The target is a TatD family hydrolase from Mycoplasmopsis cynos.

Target sequence: MNSRTYQDAYDILKKYPNIKTMLHTFAGNIEWAKKFMEFPNLLFSFSGVVTYGSSHTTREVIKFLSLERILNETDSPFLRPHPYSNKINDPNNVLYVAYYIAGLKGIGLDKYVDRVNKNLRKLFNL

Starting nanobody, numbered sequentially along its chain: DVQLQESGGGLVQAGGSLRLSCAASGSTSSLFLRGWWRQAPGKEREFVARIRDDGDIRLADSVKGRFTISIDSAENTLALQMNRLKPEDTAVYYCFATDSREYWGQGTQVTVSS

In silico complex, binder last:
């Protein structure tokens, strides 16, 4: 993860703090998550990368964030979820990632999905 | 859980001053960010000021030099001192605070008459 990219995003957001924002496939640490939480219309998106053995930091961020800030990503640029392959690109892959994150949060899949859908509707005024 | 309650809003003539307060109660030890946003009729909510637990302060350009943000840690109270008020400052002012969750007050009306 490139901290320079997050610093650039933070500097832009300071100029437009009310803008509705999704940080696509967030891979920053807790300190970056805290910085971005200054912006109340900002959500963090997580992909199947969260399931990789090397993704300890991302899992800790998910545990830290409240559910109101989380989106579930099915499309990750140049990354593939583990253990599911992005090549399948079917509902079971998305469901596995959702189940994994729900487990990290200690909640049932249905509750997780309902909260993520509410977050998405809020982001797009639906 | 954290509860926020604003006070100090009211009607003031242009050029005047007001001091807003926001009392925080509940599980406040993990808060790392507190601030103020405002919303004028027909407009989107806009950033005013925030202060971090390390003392770092950011103010919107439109209020720099006129507004001061501070925390009274003994009273667990966030304050916004608003000087040289303009009609454009008329809005509902919302207290905002963050730990892993975000919390909002109910808002306090500030009206600046010309």
């Amino acid at each position: 993860m490139n901290s320079r990219t997050y610093q650039d995003a933070y500097d832009i957001l300071k100029k437009y703090p009310n803008i509705k924002t999704m940080l696509h496939t967030f891979a920053g640490n807790i300190e970056w998550a805290k910085k971005f939480m200054e912006f109340p219309n900002l959500l963090f998106s997580f992909s199947g990368v969260v399931t990789y053995g090397s993704s300890h930091t991302t899992r800790e961020v998910i545990k830290f964030l409240s559910l109101e800030r989380i989106l579930n990503e099915t499309d990750s640029p140049f990354l593939r979820p583990h253990p599911y392959s992005n090549k399948i690109n079917d509902p079971n892959n998305v469901l596995y990632v959702a189940y994994y994150i729900a487990g990290l949060k200690g909640i049932g899949l249905d509750k997780y999905v309902d909260r993520v859908n509410k977050n998405l509707r809020k982001l797009f005024n639906l | 859980d954290v509860q926020l309650q604003e006070s100090g809003g009211g009607l003031v003539q242009a050029g005047g001053s007001l001091r807003l307060s926001c009392a925080a109660s509940g599980s406040t030890s993990s808060l790392f960010l507190r601030g103020w946003w405002r919303q004028a009729p027909g407009k989107e909510r806009e950033f005013v000021a925030r202060i971090r637990d390390d003392g770092d302060i950011r103010l919107a350009d439109s209020v720099k030099g006129r507004f001061t943000i501070s925390i009274d840690s003994a009273e667990n109270t966030l304050a916004l001192q608003m000087n040289r008020l303009k009609p454009e400052d008329t809005a509902v002012y919302y207290c905002f605070a963050t730990d892993s969750r975000e919390y909002w007050g109910q808002g306090t009306q500030v009206t600046v008459s010309s």

Every structure and every effect on binding described here is a computed prediction, not a measurement.

What happens if the nanobody takes the replacement Thr98→Leu in its CDR3 loop?

Result: The replacement is predicted to stabilize the complex, and this design becomes the running best. Both side chains rest against the target's Met37, but leucine is larger and wholly nonpolar, which probably suits methionine better. The gain comes even though the binder's Phe32 loses touch with the target's Phe64.

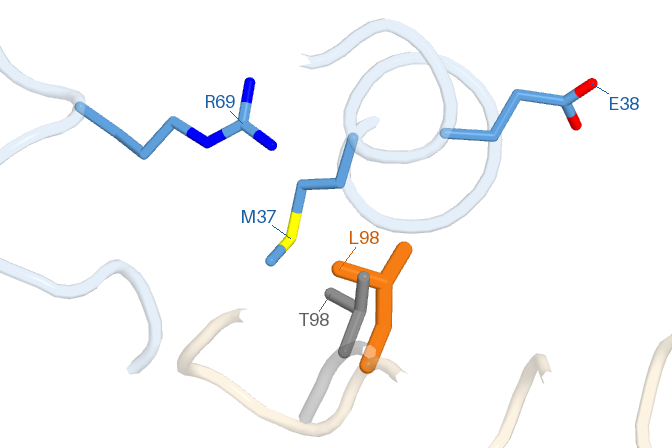
Thr98→Leu, with the old side chain in gray, the new one in orange and target residues Met37, Glu38 and Arg69 in blue. Throughout, dashed lines are the polar contacts of just the one model drawn; the text goes by what most predictions agree on, which may be fewer bonds.

With Leu98 carried forward, what does Phe32→Gln do in CDR1?

Result: Predicted binding is far weaker. The phenylalanine ring lies against Lys34 and Met37 on a target helix, whereas the glutamine design cannot be placed reliably on the target. A polar amide is probably a poor substitute for a flat, hydrophobic ring here.

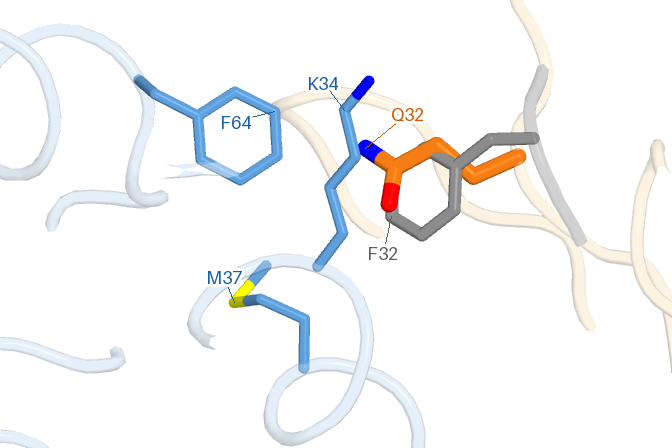
Phe32→Gln beside the target's Lys34, Met37 and Phe64.

How does the running best respond to Asp99→Gly in CDR3?

Result: The change is predicted to weaken binding. Aspartate only grazes the target's Met37, and glycine makes no lasting contact. The target's Phe64 regains the binder's Phe32 but loses its Ser100, so the flexibility of glycine may be unsettling the loop.

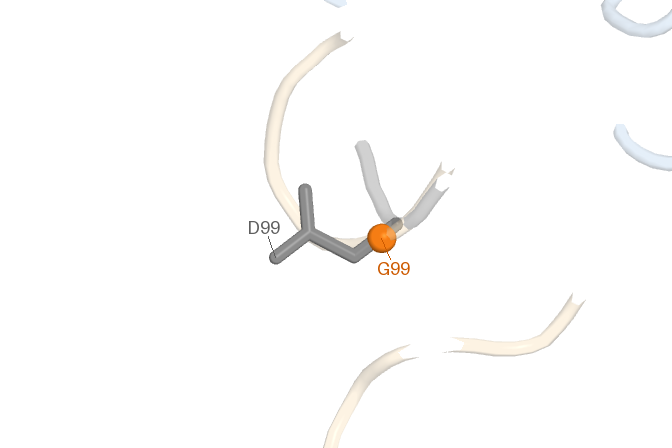
Asp99→Gly, with no target residue near enough to draw.

One position along, what comes of Ser100→Ile?

Result: This replacement is predicted to destabilize the complex greatly. Serine sits against Phe64 in a target helix, and with isoleucine no dependable bound arrangement emerges. A hydrophobic group might seem a natural partner for that ring, but isoleucine branches right next to the backbone, where there may be little room.

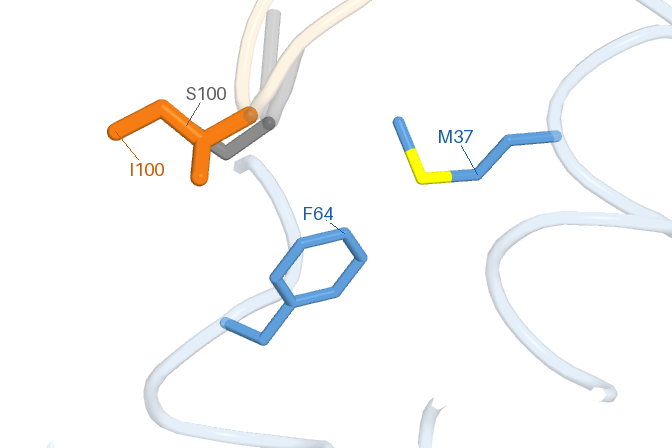
Ser100→Ile near the target's Met37 and Phe64.

What about Ser100→Asn at the same site?

Result: Predicted binding is about the same, and the running best keeps serine. Asparagine preserves the packing against the target's Phe64 and hydrogen bonds to that residue's backbone, while its own backbone pairs with that of the target's Ser66. Such bonds may only repay the cost of taking polar groups out of water.

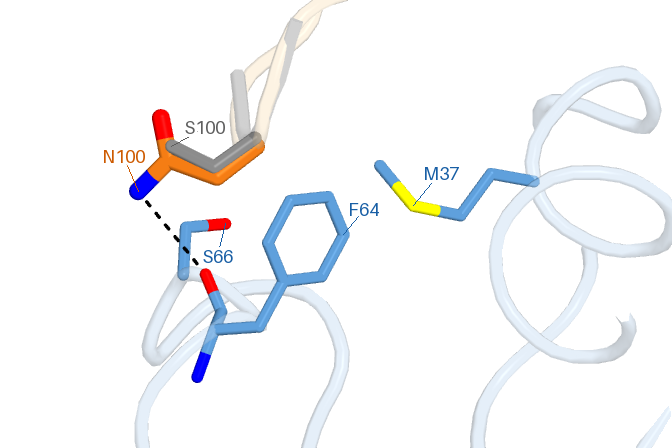
Ser100→Asn with target residues Met37, Phe64 and Ser66.

Over in CDR2, what is the effect of Arg58→Tyr?

Result: The predicted stability of the complex hardly moves, so Arg58 stays. Arginine leans on the target's Lys14 and forms a salt bridge with its Glu38. Tyrosine keeps the packing and trades the bridge for a hydrogen bond to the backbone of Lys14, while the binder's Arg50 ends up near that lysine's like charge. The gains and losses appear to cancel.

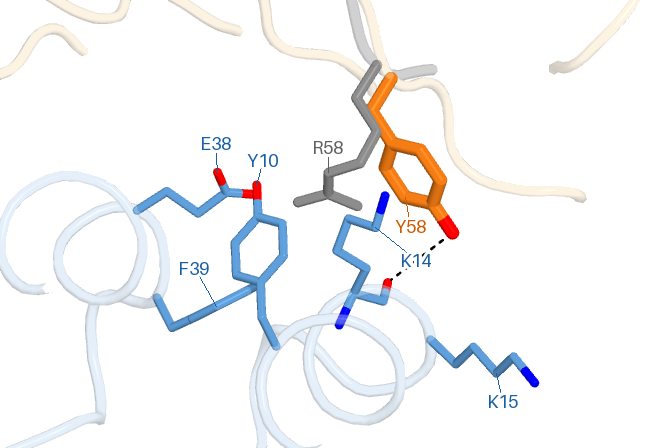
Arg58→Tyr among the target's Tyr10, Lys14, Lys15, Glu38 and Phe39.

How does a design with Ser100→Arg in CDR3 fare?

Result: Predicted binding is essentially unchanged, and the replacement is not kept. Arginine still lies against the target's Phe64 and adds a backbone hydrogen bond to its Ser66. Since so long a side chain is tolerated, overall size is unlikely to be the trouble with isoleucine.

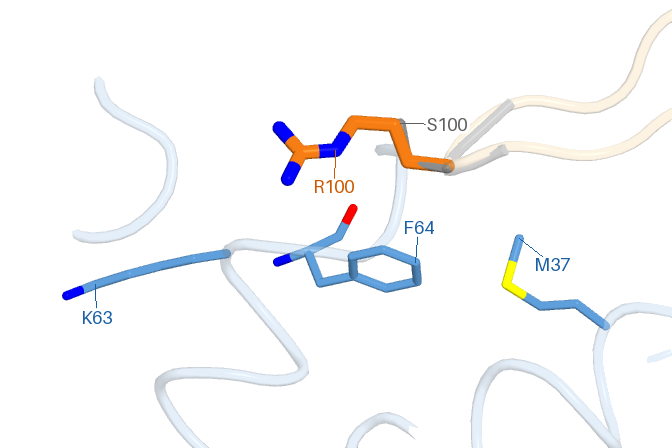
Ser100→Arg alongside the target's Met37, Lys63 and Phe64.

What follows from Arg52→Gly in CDR2?

Result: Predicted binding is weaker than for the running best. Arginine lies along Lys35 in a target helix, and glycine has no side chain to take over that contact. The binder's Phe32 meets the target's Phe64 again, but this apparently cannot make up for the missing arginine.

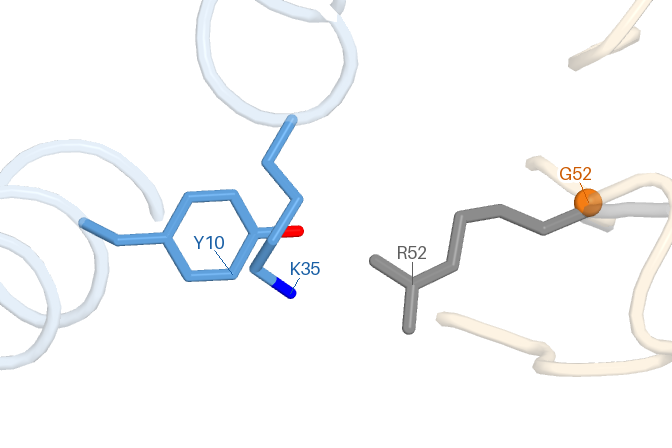
Arg52→Gly next to the target's Tyr10 and Lys35.

Back in CDR1, how does Phe32→Leu compare with the running best?

Result: It is predicted to weaken binding sharply. Where phenylalanine covers the target's Lys34 and Met37, leucine leaves the nanobody without a convincing position on the target. Hydrophobicity alone seems insufficient, which suggests that the reach or flat face of the ring matters.

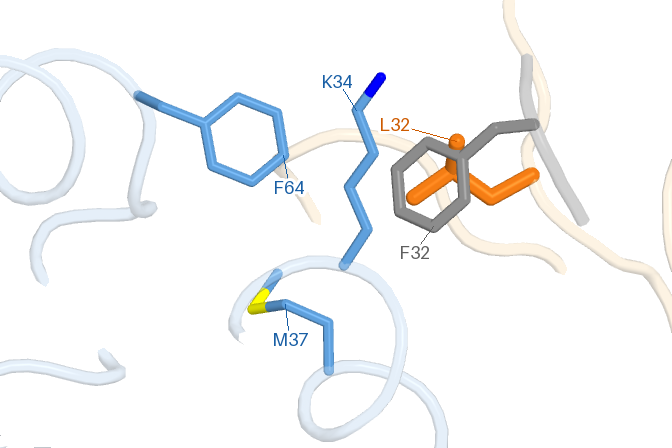
Phe32→Leu with the target's Lys34, Met37 and Phe64.

And what does Phe32→Gly do there?

Result: The complex is predicted to be far less stable. Glycine removes the ring that meets the target's Lys34 and Met37, and the bound arrangement becomes too uncertain to describe. Loss of that packing is the simplest explanation, though a looser CDR1 could contribute.

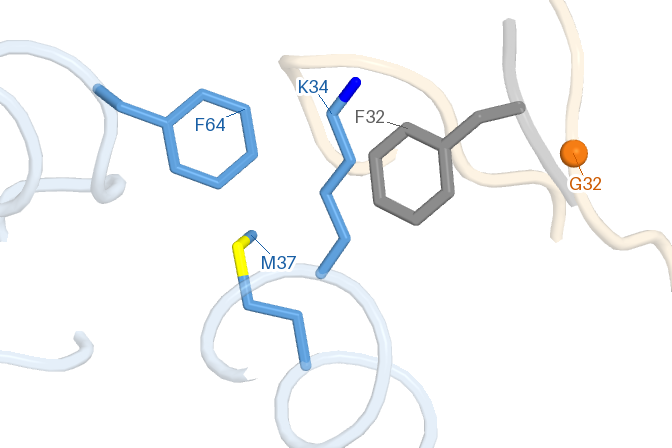
Phe32→Gly and target residues Lys34, Met37 and Phe64.

What if the replacement is Phe32→Trp?

Result: Tryptophan is predicted to destabilize the complex, though less severely than the other replacements here. It retains the contacts with the target's Lys34 and Met37, consistent with a preference for an aromatic ring. Its larger double ring may fit less neatly, and Phe32 stays.

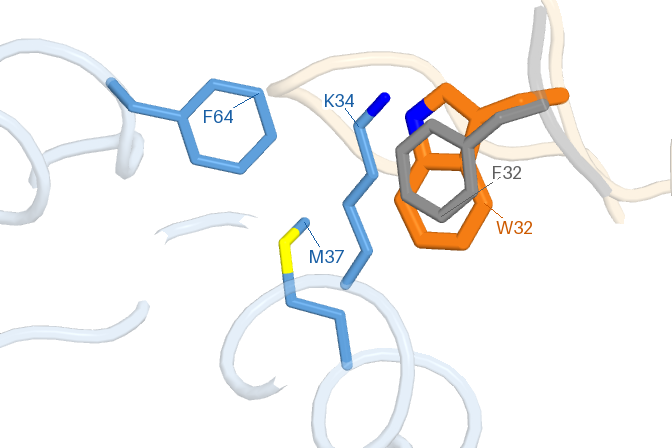
Phe32→Trp shown by the target's Lys34, Met37 and Phe64.

In CDR3, what is the outcome of Arg101→Lys?

Result: There is no appreciable change in predicted binding, and arginine remains. Either residue merely brushes Ser66 in a target loop. With the positive charge conserved and so little contact involved, the target probably sees much the same surface.

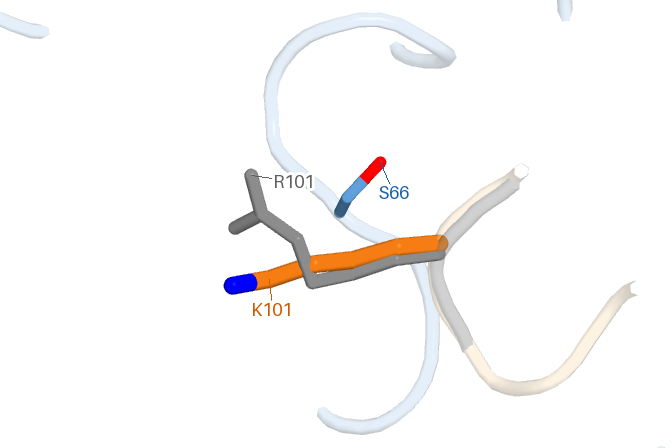
Arg101→Lys near the target's Ser66.

How does Arg58→Phe in CDR2 affect the complex?

Result: Predicted binding is level with the running best, which stands. Phenylalanine keeps the contact with the target's Lys14 but gives up the salt bridge to its Glu38. Elsewhere in the binder, Leu98 now touches that glutamate and Arg50 sits near the lysine's positive charge. As with tyrosine, the salt bridge from position 58 looks dispensable when the packing is preserved.

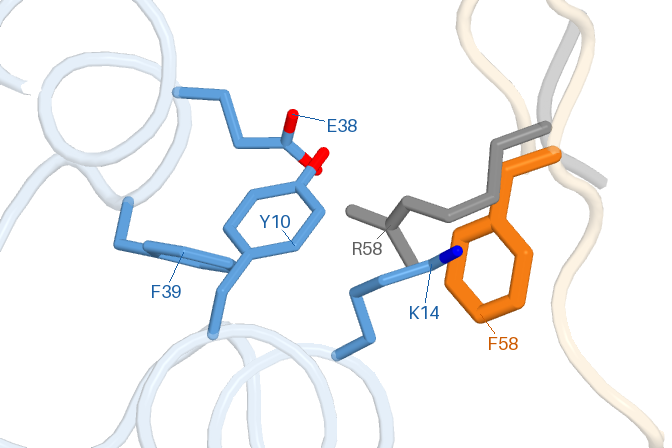
Arg58→Phe among the target's Tyr10, Lys14, Glu38 and Phe39.

What does Ser100→Lys do in CDR3?

Result: Lysine is predicted to weaken binding. Like arginine at this position, it maintains serine's contact with the target's Phe64 and makes a backbone hydrogen bond to its Ser66. The contacts do not explain why one positive side chain is tolerated and the other is not.

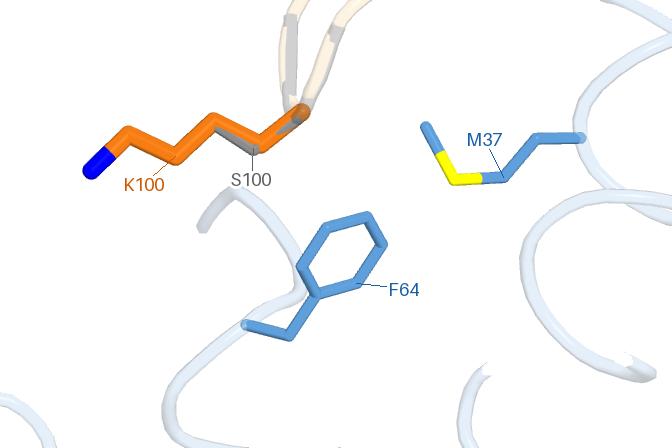
Ser100→Lys beside target residues Met37 and Phe64.

Turning to CDR1, what happens with Leu33→Tyr?

Result: Predicted binding is weaker, so leucine is retained. Tyrosine rests on the target's Glu38 as leucine does, but the binder's Arg50 stops packing against that glutamate. The bulkier ring may be crowding a neighbor at a shared contact.

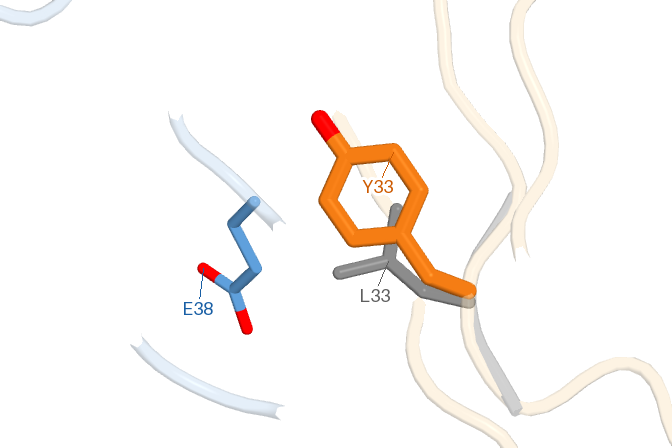
Leu33→Tyr next to the target's Glu38.

In the same loop, what is the effect of Ser30→Gly?

Result: The replacement is predicted to be neutral and is not carried forward. Neither serine nor glycine holds a persistent contact with the target, so this position probably lies outside the binding surface.

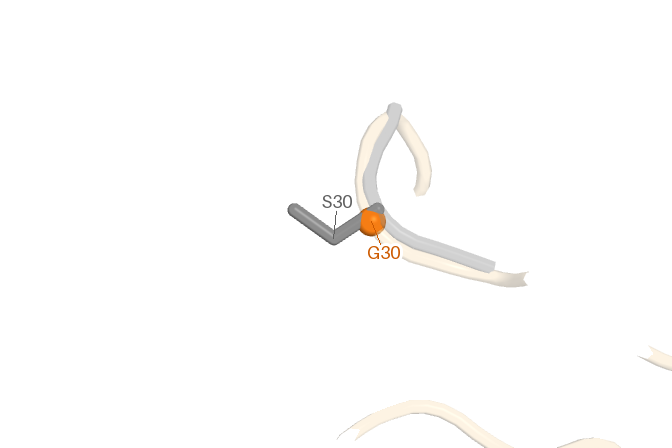
Ser30→Gly, with no target residue close enough to be shown.

How does the design fare with Arg50→Tyr in CDR2?

Result: Predicted binding is much weaker. Arginine hydrogen bonds to the target's Tyr10, and both packs against its Glu38 and forms a salt bridge with it. Tyrosine keeps the packing and hydrogen bonds to both residues, but has no charge to offer the glutamate.

Other contacts shift too. The binder's Leu33 leaves the target's Glu38, the binder's Glu44 loses its hydrogen bond to the target's Asn18, and the binder's Glu102 comes near the like charge of the target's Glu68. A new backbone bond between the binder's Ser100 and the target's Ser66 does not compensate. The lost salt bridge is a likely cause, although these shifts may share the blame.

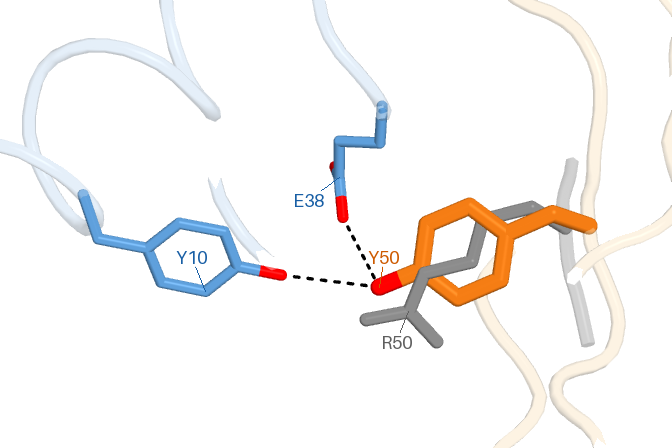
Arg50→Tyr with the target's Tyr10 and Glu38.

What comes of Glu102→Ser in CDR3?

Result: Serine is predicted to strengthen binding, and this design becomes the running best. Glutamate forms a salt bridge with the target's Arg69, but the adjacent target residue, Glu68, is negative. Small, neutral serine hydrogen bonds to both, and also bonds to Glu68 through its backbone, so it plausibly suits this mixed charge better. In addition, the binder's Phe96 now meets the target's Pro40, and the binder's Ser100 pairs backbone to backbone with the target's Ser66.

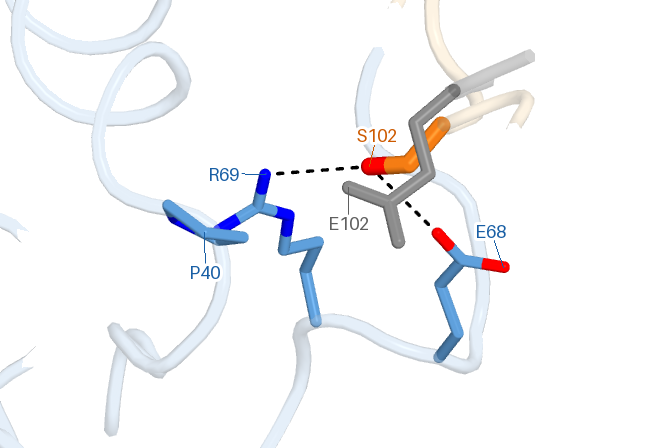
Glu102→Ser near the target's Pro40, Glu68 and Arg69.

With Ser102 now alongside Leu98, what does Arg58→Phe do in CDR2?

Result: Predicted binding again stays about the same, and arginine is kept. The ring preserves the contact with the target's Lys14, the salt bridge to its Glu38 goes, and the binder's Arg50 lies near the lysine's like charge. The change in CDR3 does not seem to alter what this position tolerates.

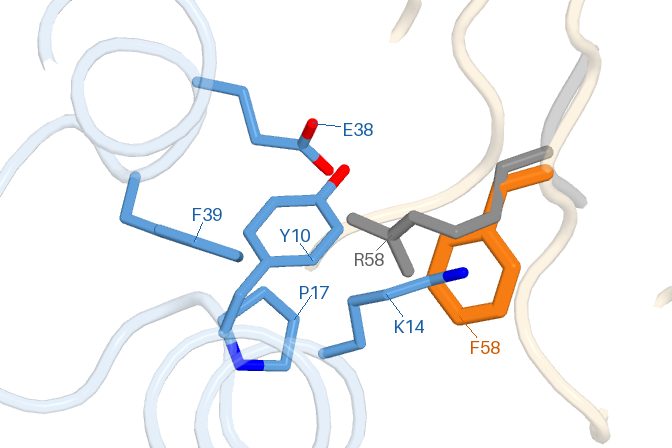
Arg58→Phe among target residues Tyr10, Lys14, Pro17, Glu38 and Phe39.

The best design overall carries Thr98→Leu and Glu102→Ser. Its predicted binding is far stronger than that of the starting nanobody, and its interface is modelled with moderate confidence.

Final sequence: DVQLQESGGGLVQAGGSLRLSCAASGSTSSLFLRGWWRQAPGKEREFVARIRDDGDIRLADSVKGRFTISIDSAENTLALQMNRLKPEDTAVYYCFALDSRSYWGQGTQVTVSS

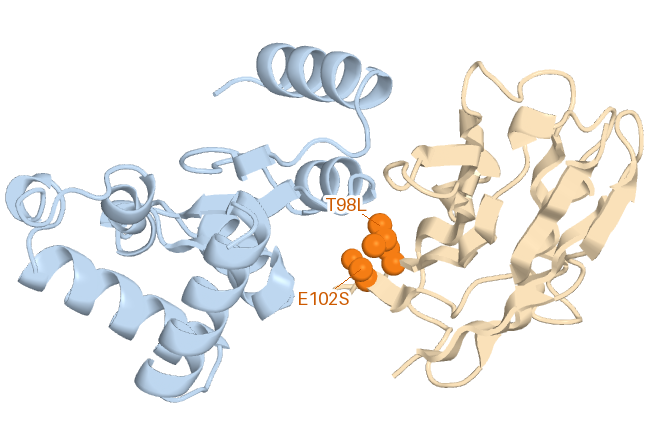
The whole final complex, with the target in pale blue, the binder in pale orange and the side chains of Leu98 and Ser102 as orange spheres.

Against this target, the predictions favor a binder that covers the helical patch at Lys34 and Met37 with nonpolar side chains: phenylalanine at binder position 32 and leucine at 98. Around the target's Tyr10, Lys35 and Glu38, they favor arginine at binder positions 50 and 52, both of which form salt bridges with that glutamate in the final design, and leucine at 33. Position 58 is more permissive, since arginine, tyrosine and phenylalanine all lie against the target's Lys14 with similar predicted binding.

Opposite the target's Glu68 and Arg69, the predictions prefer a small, neutral, hydrogen-bonding serine to glutamate at binder position 102. Position 100, beside the target's Phe64 and Ser66, accepts serine, asparagine or arginine. The binder's framework residues Trp37, Arg45, Phe47 and Trp104 meet the target's loops at Pro17, Asn18 and Pro40, though no replacement tests their importance.

The changes to the binder that the predictions disfavor most are removing the aromatic ring at 32, exchanging Arg50 for tyrosine and placing isoleucine at 100. Tryptophan at 32, tyrosine at 33, lysine at 100 and glycine at 52 or 99 carry smaller predicted costs and are also best avoided.